Substitutions in a minibinder designed against an archaeal ArnR1-like domain

The target is an ArnR1-like winged helix-turn-helix domain-containing protein from Archaea.

Target sequence: MSEPSFSVDASVLIGEGGVKLLIALRMGATTIEEVARLSGLNERVARAKFNTLQELGLVKEKEGRITLSSKGKTILEEVILECLRT

Starting binder sequence: DNNDPMLASMRDMMVLMIYMQGARKAIKVYKKAVKKAKANGGGTPAQKAHIRRLKRKMRILAFLMKPYRAKAGLKEDEEANSLIAELEEKIAEQ

The two are predicted to dock like this:
């Protein structure tokens, strides 16, 4: 809570597909196949979105398992809180 | 600890209820924003941008609720499904 809340909306920066991917990972998905199924995306699209989020440091992949990074968890919480703020 | 299935089920239900409350609020605010824009000739660019932001929030809330339905219980599943349907209906409006 070190900055005012009028910074850029993270959901705009990463797109709704990216947000859906982060949500799927938070709920326990660990493979692109699971993410694609939960997000309603085909696996190629899910992989492409994952790669973009990985370049942003929001997700990571190790030994075929994908997870949220610490930064990804923080960004997702900010997105969720902004959605709950009406 | 984290492996207690009763505690995990209660936490999932609380999270779903929070998201449902957010969805109800978003729908209410959306309805007011649309009514105000219609009263102002379809809306200023700022009013239209506000409505677009509300629709984005509603889409995210609908998606947040979907994974929690099976975990929360039968009654909450029905209420969550009804809210998701209402969210999707409002998202599709012009």
């Amino acid at each position: 809570m070190s900055e005012p809340s009028f910074s850029v909306d993270a959901s705009v920066l990463i797109g709704e597909g990216g947000v859906k991917l982060l949500i799927a990972l938070r709920m326990g998905a660990t493979t692109i196949e699971e993410v694609a199924r939960l997000s309603g995306l085909n696996e190629r699209v899910a992989r492409a979105k994952f790669n973009t989020l990985q370049e942003l440091g929001l997700v990571k992949e190790k030994e075929g398992r994908i997870t949220l990074s610490s930064k990804g968890k923080t960004i997702l919480e900010e997105v969720i809180l902004e959605c709950l703020r009406t | 600890d984290n492996n207690d299935p009763m505690l995990a089920s209660m936490r999932d239900m609380m999270v779903l209820m929070i998201y449902m409350q957010g969805a109800r609020k978003a729908i209410k605010v959306y309805k007011k924003a649309v009514k105000k824009a219609k009263a102002n000739g379809g809306g200023t660019p700022a009013q239209k941008a506000h409505i677009r932001r509300l629709k984005r929030k509603m889409r995210i809330l609908a998606f947040l609720m979907k994974p929690y339905r099976a975990k929360a219980g039968l009654k909450e599943d029905e209420e969550a499904n009804s809210l998701i349907a209402e969210l999707e209906e409002k998202i599709a409006e012009q």

All structures and effects described here are predictions, and none rests on a binding measurement.

The first variant combines A8S, K31E and P67A, and it ranks far higher than the starting design. Binder positions 8 and 31 make no lasting contact with the target, while Ala67, in the second helix, rests against target Met27 as proline did. Contact with target Leu84 passes from binder Ile18 to Tyr19. Removing a proline may steady the helix, but no substitution is tested alone. All three are carried forward in the running best.

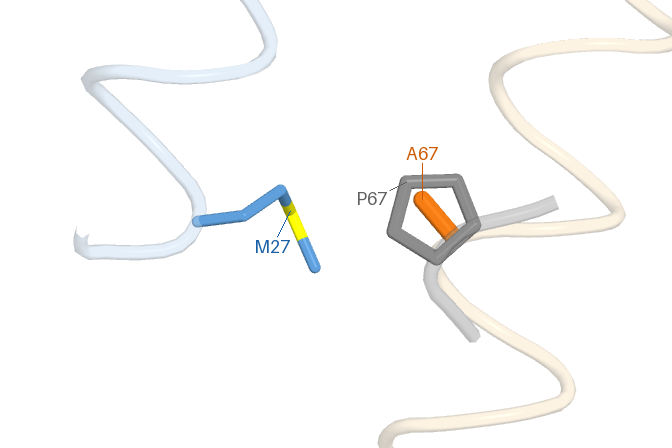
P67A beside target Met27, with the old side chain in gray, the new one in orange and target residues in blue. The close-ups each come from a single predicted structure, whose polar contacts are dashed; the discussion ignores those that don't recur across predictions.

With R56K, I60Y and F63K, the modelled interaction gets much weaker, and no reliable pose emerges. In the running best, binder Arg56 only grazes the target, but Ile60 lies against target Val19 and Cys83, and Phe63 against target Lys20, Ile23, Leu38 and Ser39. Added bulk at 60 and a charge at 63 plausibly disrupt this largely nonpolar packing.

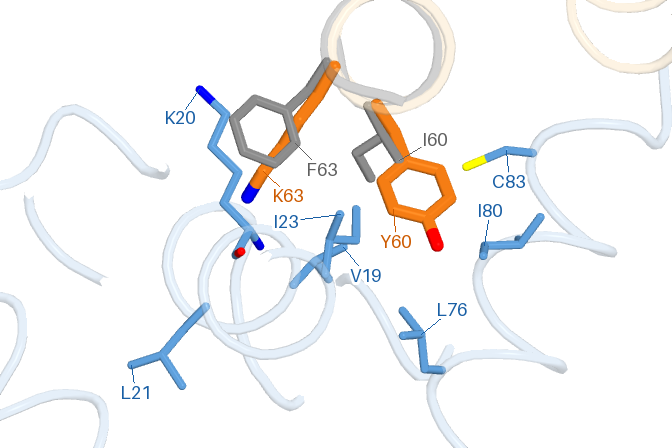
F63K and I60Y, laid onto the earlier design's pose, with target Val19, Lys20, Ile23 and Cys83.

The variant V29L, R59H, F63Y scores far below the running best. Binder Leu29, in the first helix, still touches target Thr86. Tyr63 keeps the phenylalanine's partners and adds a hydrogen bond to the backbone of target Leu38. Binder His59 replaces the arginine's salt bridge to target Glu16 with a hydrogen bond. The lost charge pair may contribute, but the contacts do not explain so large a drop.

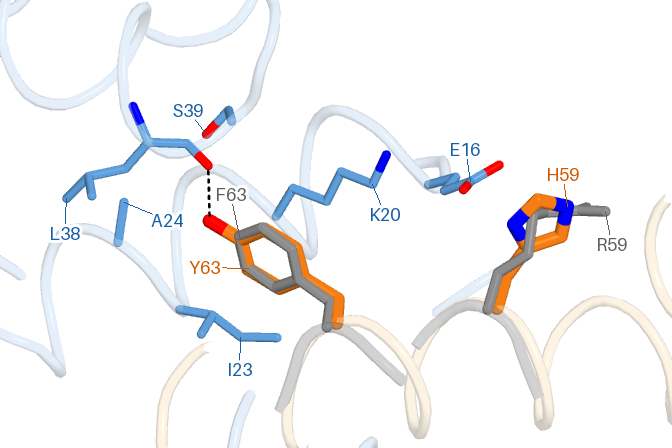
F63Y and R59H with target Glu16, Lys20, Ile23, Leu38 and Ser39.

Predicted affinity falls with K25H and K57E. Binder His25 preserves the contact with target Thr86. Binder Lys57 forms a salt bridge with target Glu82 and a hydrogen bond to its backbone, whereas Glu57 loses both and brings a negative charge close to that residue. Repulsion is the likelier cause, although the glutamate still touches target Cys83.

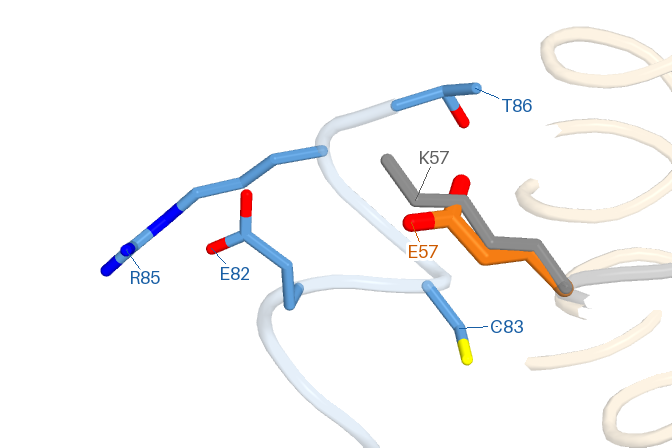
K57E with target Glu82, Cys83, Arg85 and Thr86.

Together, G22Y, F63W and Y68E are strongly disfavored by the calculation. Binder Tyr22 packs against target Leu84, and Glu68 trades contact with target Met27 for a salt bridge to target Arg26. Binder Trp63 keeps target Lys20 and Ile23 but leaves Leu38 and Ser39 for Glu16 and Val19. The larger ring may not fit the phenylalanine's site, and the new contacts do not rescue the variant.

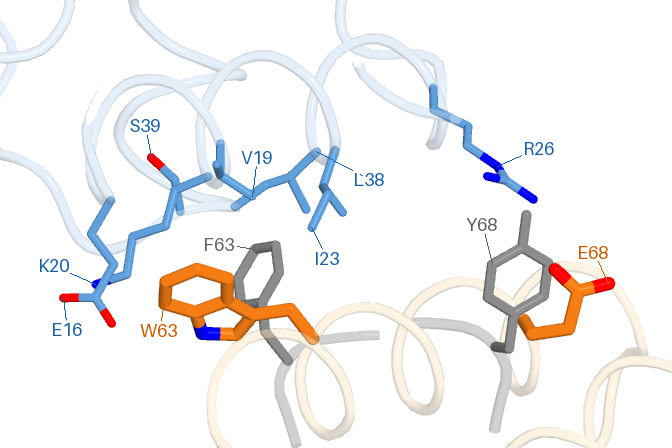
F63W and Y68E with target Glu16, Lys20, Ile23, Arg26 and Leu38.

R56Y with I60W ranks far lower, and the binder cannot be placed with confidence. Since binder Arg56 is peripheral, suspicion falls on position 60, where tryptophan is probably too large for the space that isoleucine occupies between target Val19 and Cys83.

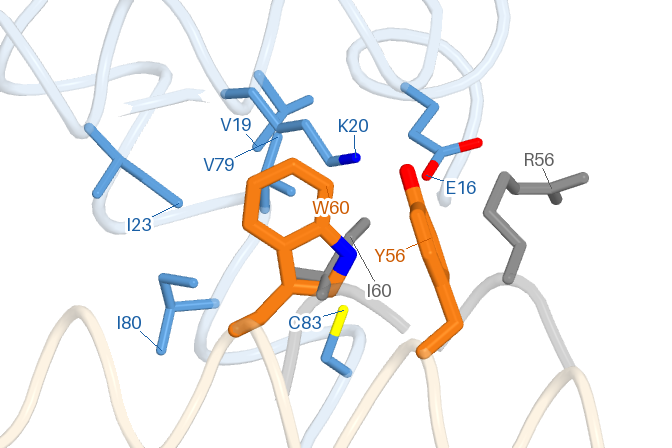
I60W and R56Y with target Glu16, Val19, Ile23 and Cys83.

Combining G22Y, I60Y and K71T makes the modelled interaction much weaker. The pose is again uncertain, so the new contacts are unknown. Binder Gly22 only skims target Leu84 in the running best, and Lys71 lies on target Met27. Either change could matter, but the recurring feature of the unplaced variants so far is an aromatic ring at binder position 60.

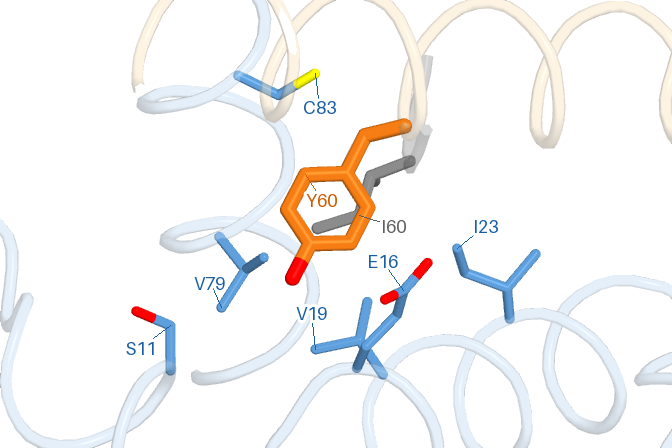
I60Y with target Val19, Ile23, Val79 and Cys83.

For Y19D and L64D, predicted affinity falls sharply and no dependable pose is found. Binder Tyr19 normally covers target Ile80 and Leu84, while binder Leu64 meets target Ile23 and Ile80. Aspartate is short, charged and costly to strip of water, which should make it a poor partner for this hydrophobic surface.

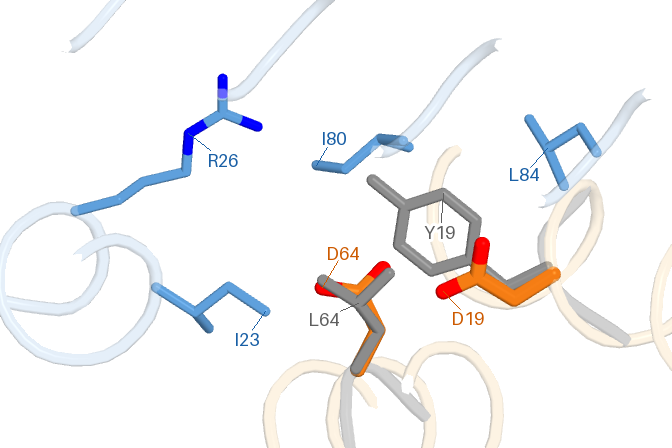
L64D and Y19D, laid onto the earlier design's pose, with target Ile23, Arg26, Ile80 and Leu84.

The pair Y19H and K57E scores far below the running best. The smaller, more polar binder His19 hardly reaches target Ile80 and Leu84. Binder Glu57 sits near the like charges of target Asp9 and Glu82, although binder Arg56 gains a hydrogen bond to target Ser11. The drop exceeds that of the earlier K57E variant, suggesting that the tyrosine's packing also matters.

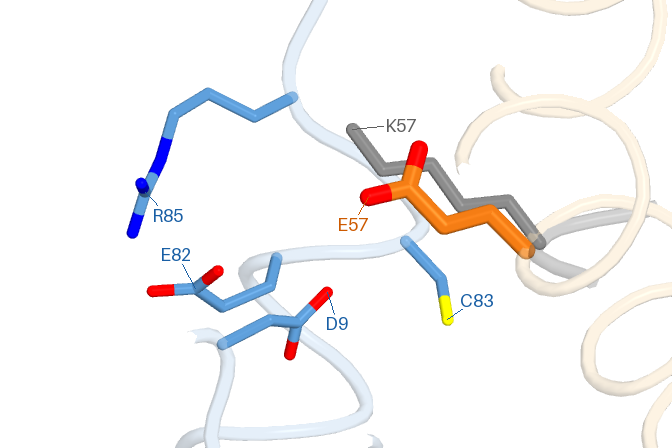
K57E with target Asp9, Glu82, Cys83 and Arg85.

A variant carrying K25I and I60V ranks lower. Binder Ile25 nearly loses the lysine's contact with target Thr86. Binder Val60 still meets target Val19 and Cys83, but with one carbon fewer it may fill the site less well. The penalty is milder than in the variants with an aromatic residue there.

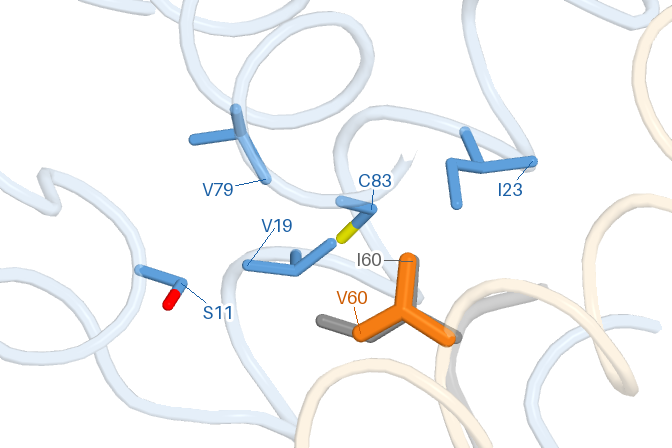
I60V with target Val19, Ile23, Val79 and Cys83.

A26G and R59K leave predicted affinity essentially unchanged, and the running best stands. Binder position 26 only brushes target Thr86 as either alanine or glycine. Binder Lys59 reproduces the arginine's packing and salt bridge with target Glu16, suggesting that either positive side chain serves.

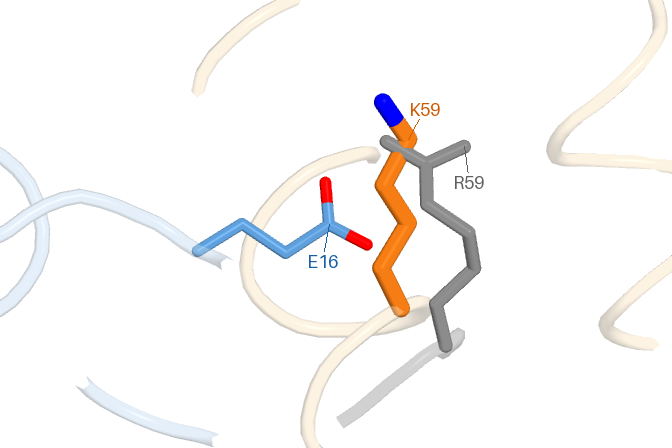
R59K with target Glu16.

The modelled interaction gets weaker with R59L and L61M. Binder Met61 keeps the leucine's contact with target Cys83 and also reaches target Leu84. Binder Leu59 still lies against target Glu16 but cannot form a salt bridge. Given the neutral result with lysine, the missing charge is a reasonable explanation.

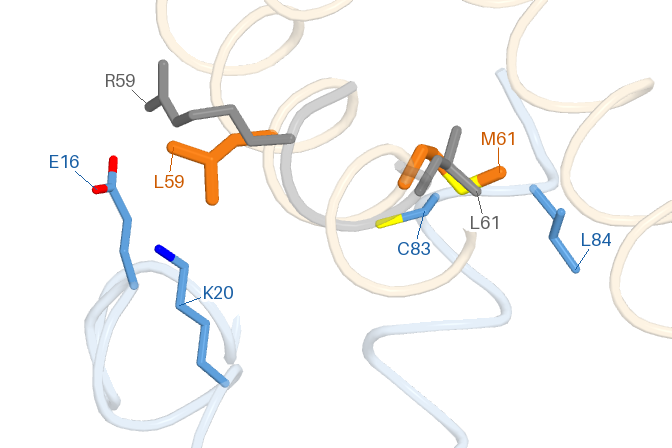
L61M and R59L with target Glu16, Lys20, Cys83 and Leu84.

F63I paired with L64Y is heavily disfavored by the calculation and yields no trustworthy pose. The original binder residues, Phe63 and Leu64, both press on target Ile23. Swapping the order of aromatic and aliphatic side chains keeps the region largely hydrophobic, so the result suggests that shape matters as well.

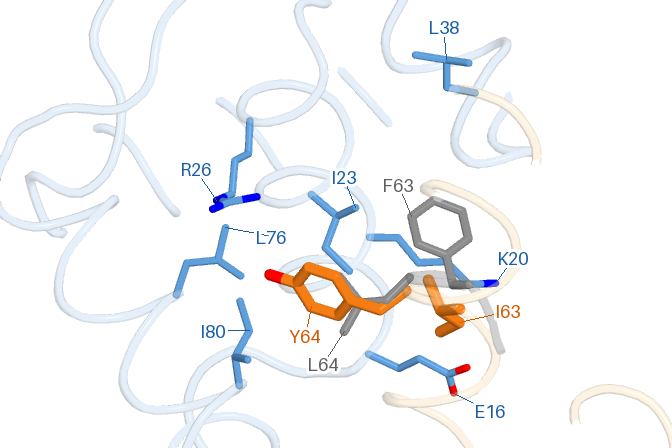
L64Y and F63I with target Lys20, Ile23, Leu38 and Ile80.

With F63M and L64A, the design ranks far lower. Binder Met63 retains only target Lys20, and Ala64 only target Ile80, so neither covers target Ile23. Binder Tyr68 and Lys71 also come away from target Met27, leaving Lys71 near the like charge of target Arg26. Binder Lys57 and Leu61 gain contacts near the target's C-terminus, but these apparently cannot offset the lost packing.

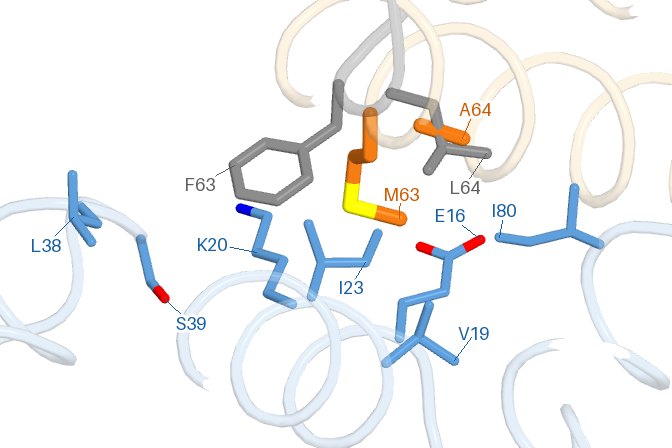
F63M and L64A with target Lys20, Ile23, Leu38, Ser39 and Ile80.

Predicted affinity also drops steeply for F63M with L64H, for which the binder's placement is unreliable. Beyond the loss of the phenylalanine ring, histidine would put a polar group where binder Leu64 meets target Ile23 and Ile80, probably a poor match for both.

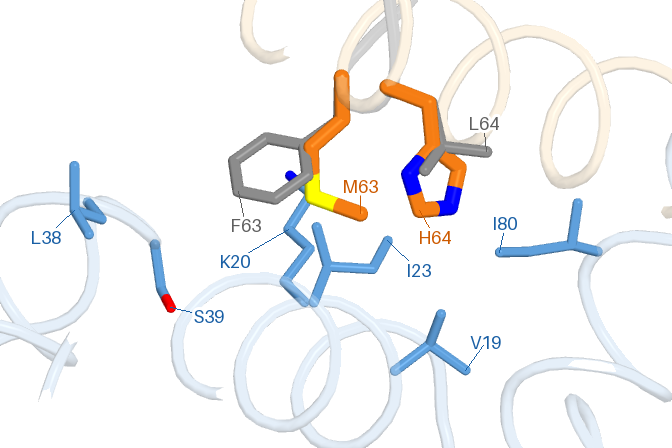
F63M and L64H, laid onto the earlier design's pose, with target Lys20, Ile23, Leu38 and Ile80.

The substitutions K25M and F63L score far below the running best. Binder Met25 scarcely touches target Thr86, and binder Leu63 keeps target Lys20 but loses Ile23, Leu38 and Ser39. Binder Lys57 gains a hydrogen bond to the backbone of target Arg85, and binder Ile60 reaches target Val79. Even with binder Leu64 intact, an aliphatic residue seems unable to span the phenylalanine's site.

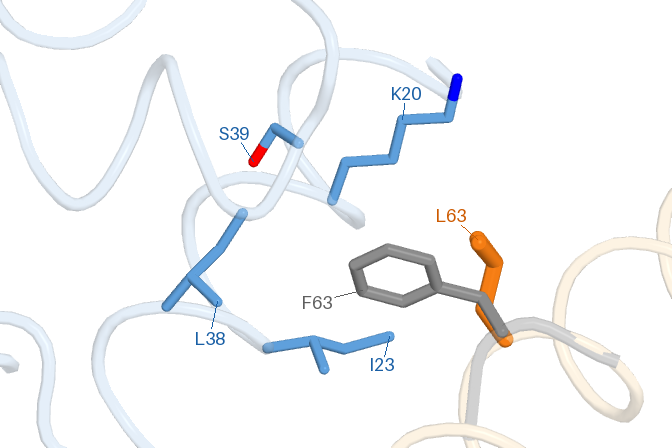
F63L with target Lys20, Ile23, Leu38 and Ser39.

A26Y, R59Y and F63E together make the modelled interaction much weaker. The pose shifts, with binder Tyr26 hydrogen bonding to target Glu82. Binder Tyr59 lies against target Glu16 and Val19 without a salt bridge, and binder Glu63 touches only target Lys20. Losing both the charge pair and the ring's packing probably outweighs the new contacts.

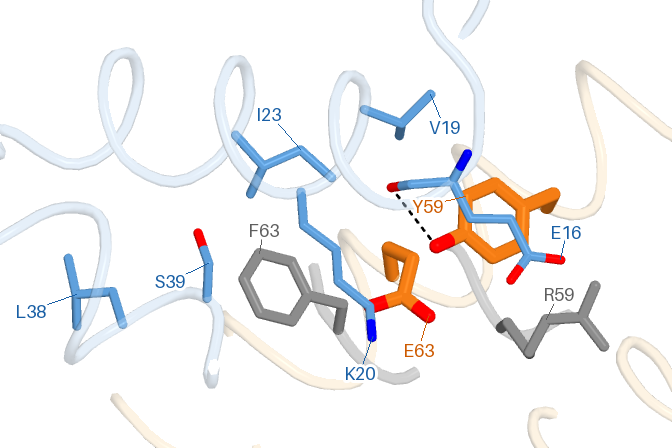
F63E and R59Y with target Glu16, Val19, Lys20, Ile23 and Leu38.

The variant I18L, A26S ranks about level with the running best and is not carried forward. Binder Leu18 makes firmer contact with target Leu84 than isoleucine does, while binder Ser26 grazes target Cys83 instead of Thr86. These peripheral positions appear to tolerate modest changes.

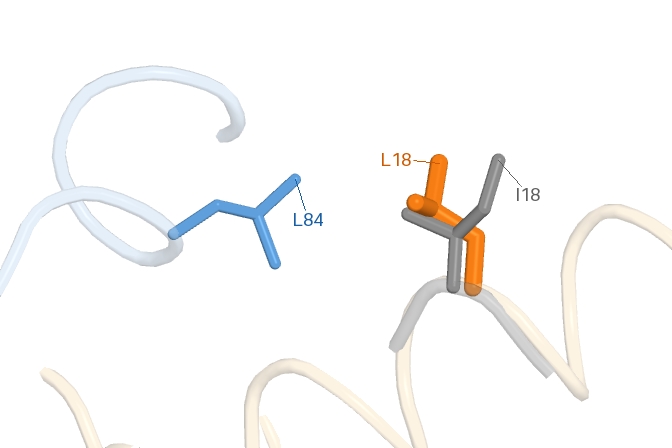
I18L with target Leu84.

N40E with L87A scores above the running best and replaces it. Neither binder position, in the first and second helices respectively, makes lasting contact with the target before or after. Elsewhere, binder Asp12 gains a salt bridge to target Arg26, and binder Leu16 settles against target Arg26 and Met27. Binder Tyr19 leaves target Leu84, and binder Lys57 loses its packing against target Glu82 while keeping the salt bridge. The effect is presumably indirect and cannot be assigned to either substitution.

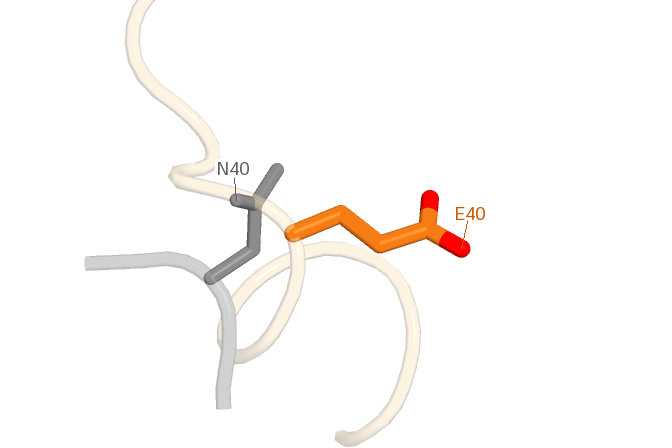
N40E, with the old binder laid onto the new pose and no target residue close enough to be drawn.

This variant is the best design overall. It carries A8S, K31E, N40E, P67A and L87A, ranks far higher than the starting design and has a confidently predicted interface.

Final binder sequence: DNNDPMLSSMRDMMVLMIYMQGARKAIKVYEKAVKKAKAEGGGTPAQKAHIRRLKRKMRILAFLMKAYRAKAGLKEDEEANSLIAEAEEKIAEQ

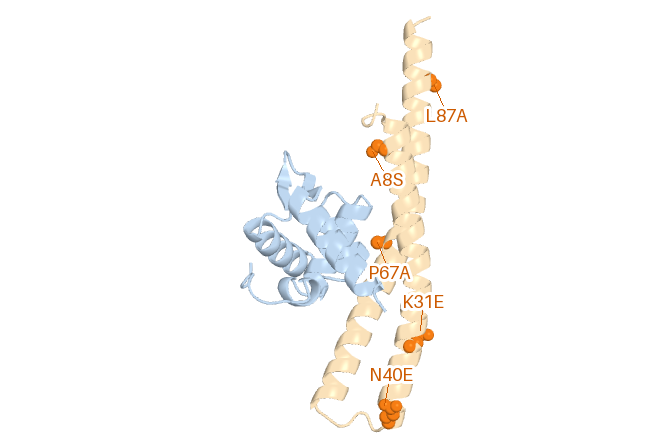
The whole final complex, with the target in pale blue, the binder in pale orange and side chains that differ from the start as orange spheres.

Against this target, the predictions favor closely fitted hydrophobic side chains on the binder's second helix. These are isoleucine at 60 for target Val19 and Cys83, phenylalanine at 63 for target Lys20, Ile23, Leu38 and Ser39, and leucine at 64 for target Ile23, Met27 and Ile80. Binder Leu61 and Ala67 extend this surface, and the first helix adds Leu16 on target Arg26 and Met27, Tyr19 on target Ile80, and Val29 and Tyr30 at the target's C-terminus. Around this core, the calculation favors complementary charges: lysine at binder position 57 for target Glu82, and arginine or lysine at 59 for target Glu16. The best design also pairs binder Asp12 with target Arg26.

The predictions argue against aromatic residues at binder position 60, any tested replacement of Phe63 or Leu64, aspartate or histidine at 19, a negative charge at 57 and loss of the positive charge at 59. Because substitutions were always tested in groups, these preferences are inferences. Extra contacts alone do not ensure higher predicted affinity, and both improvements preserve the core residues while changing positions at its edge or away from the interface.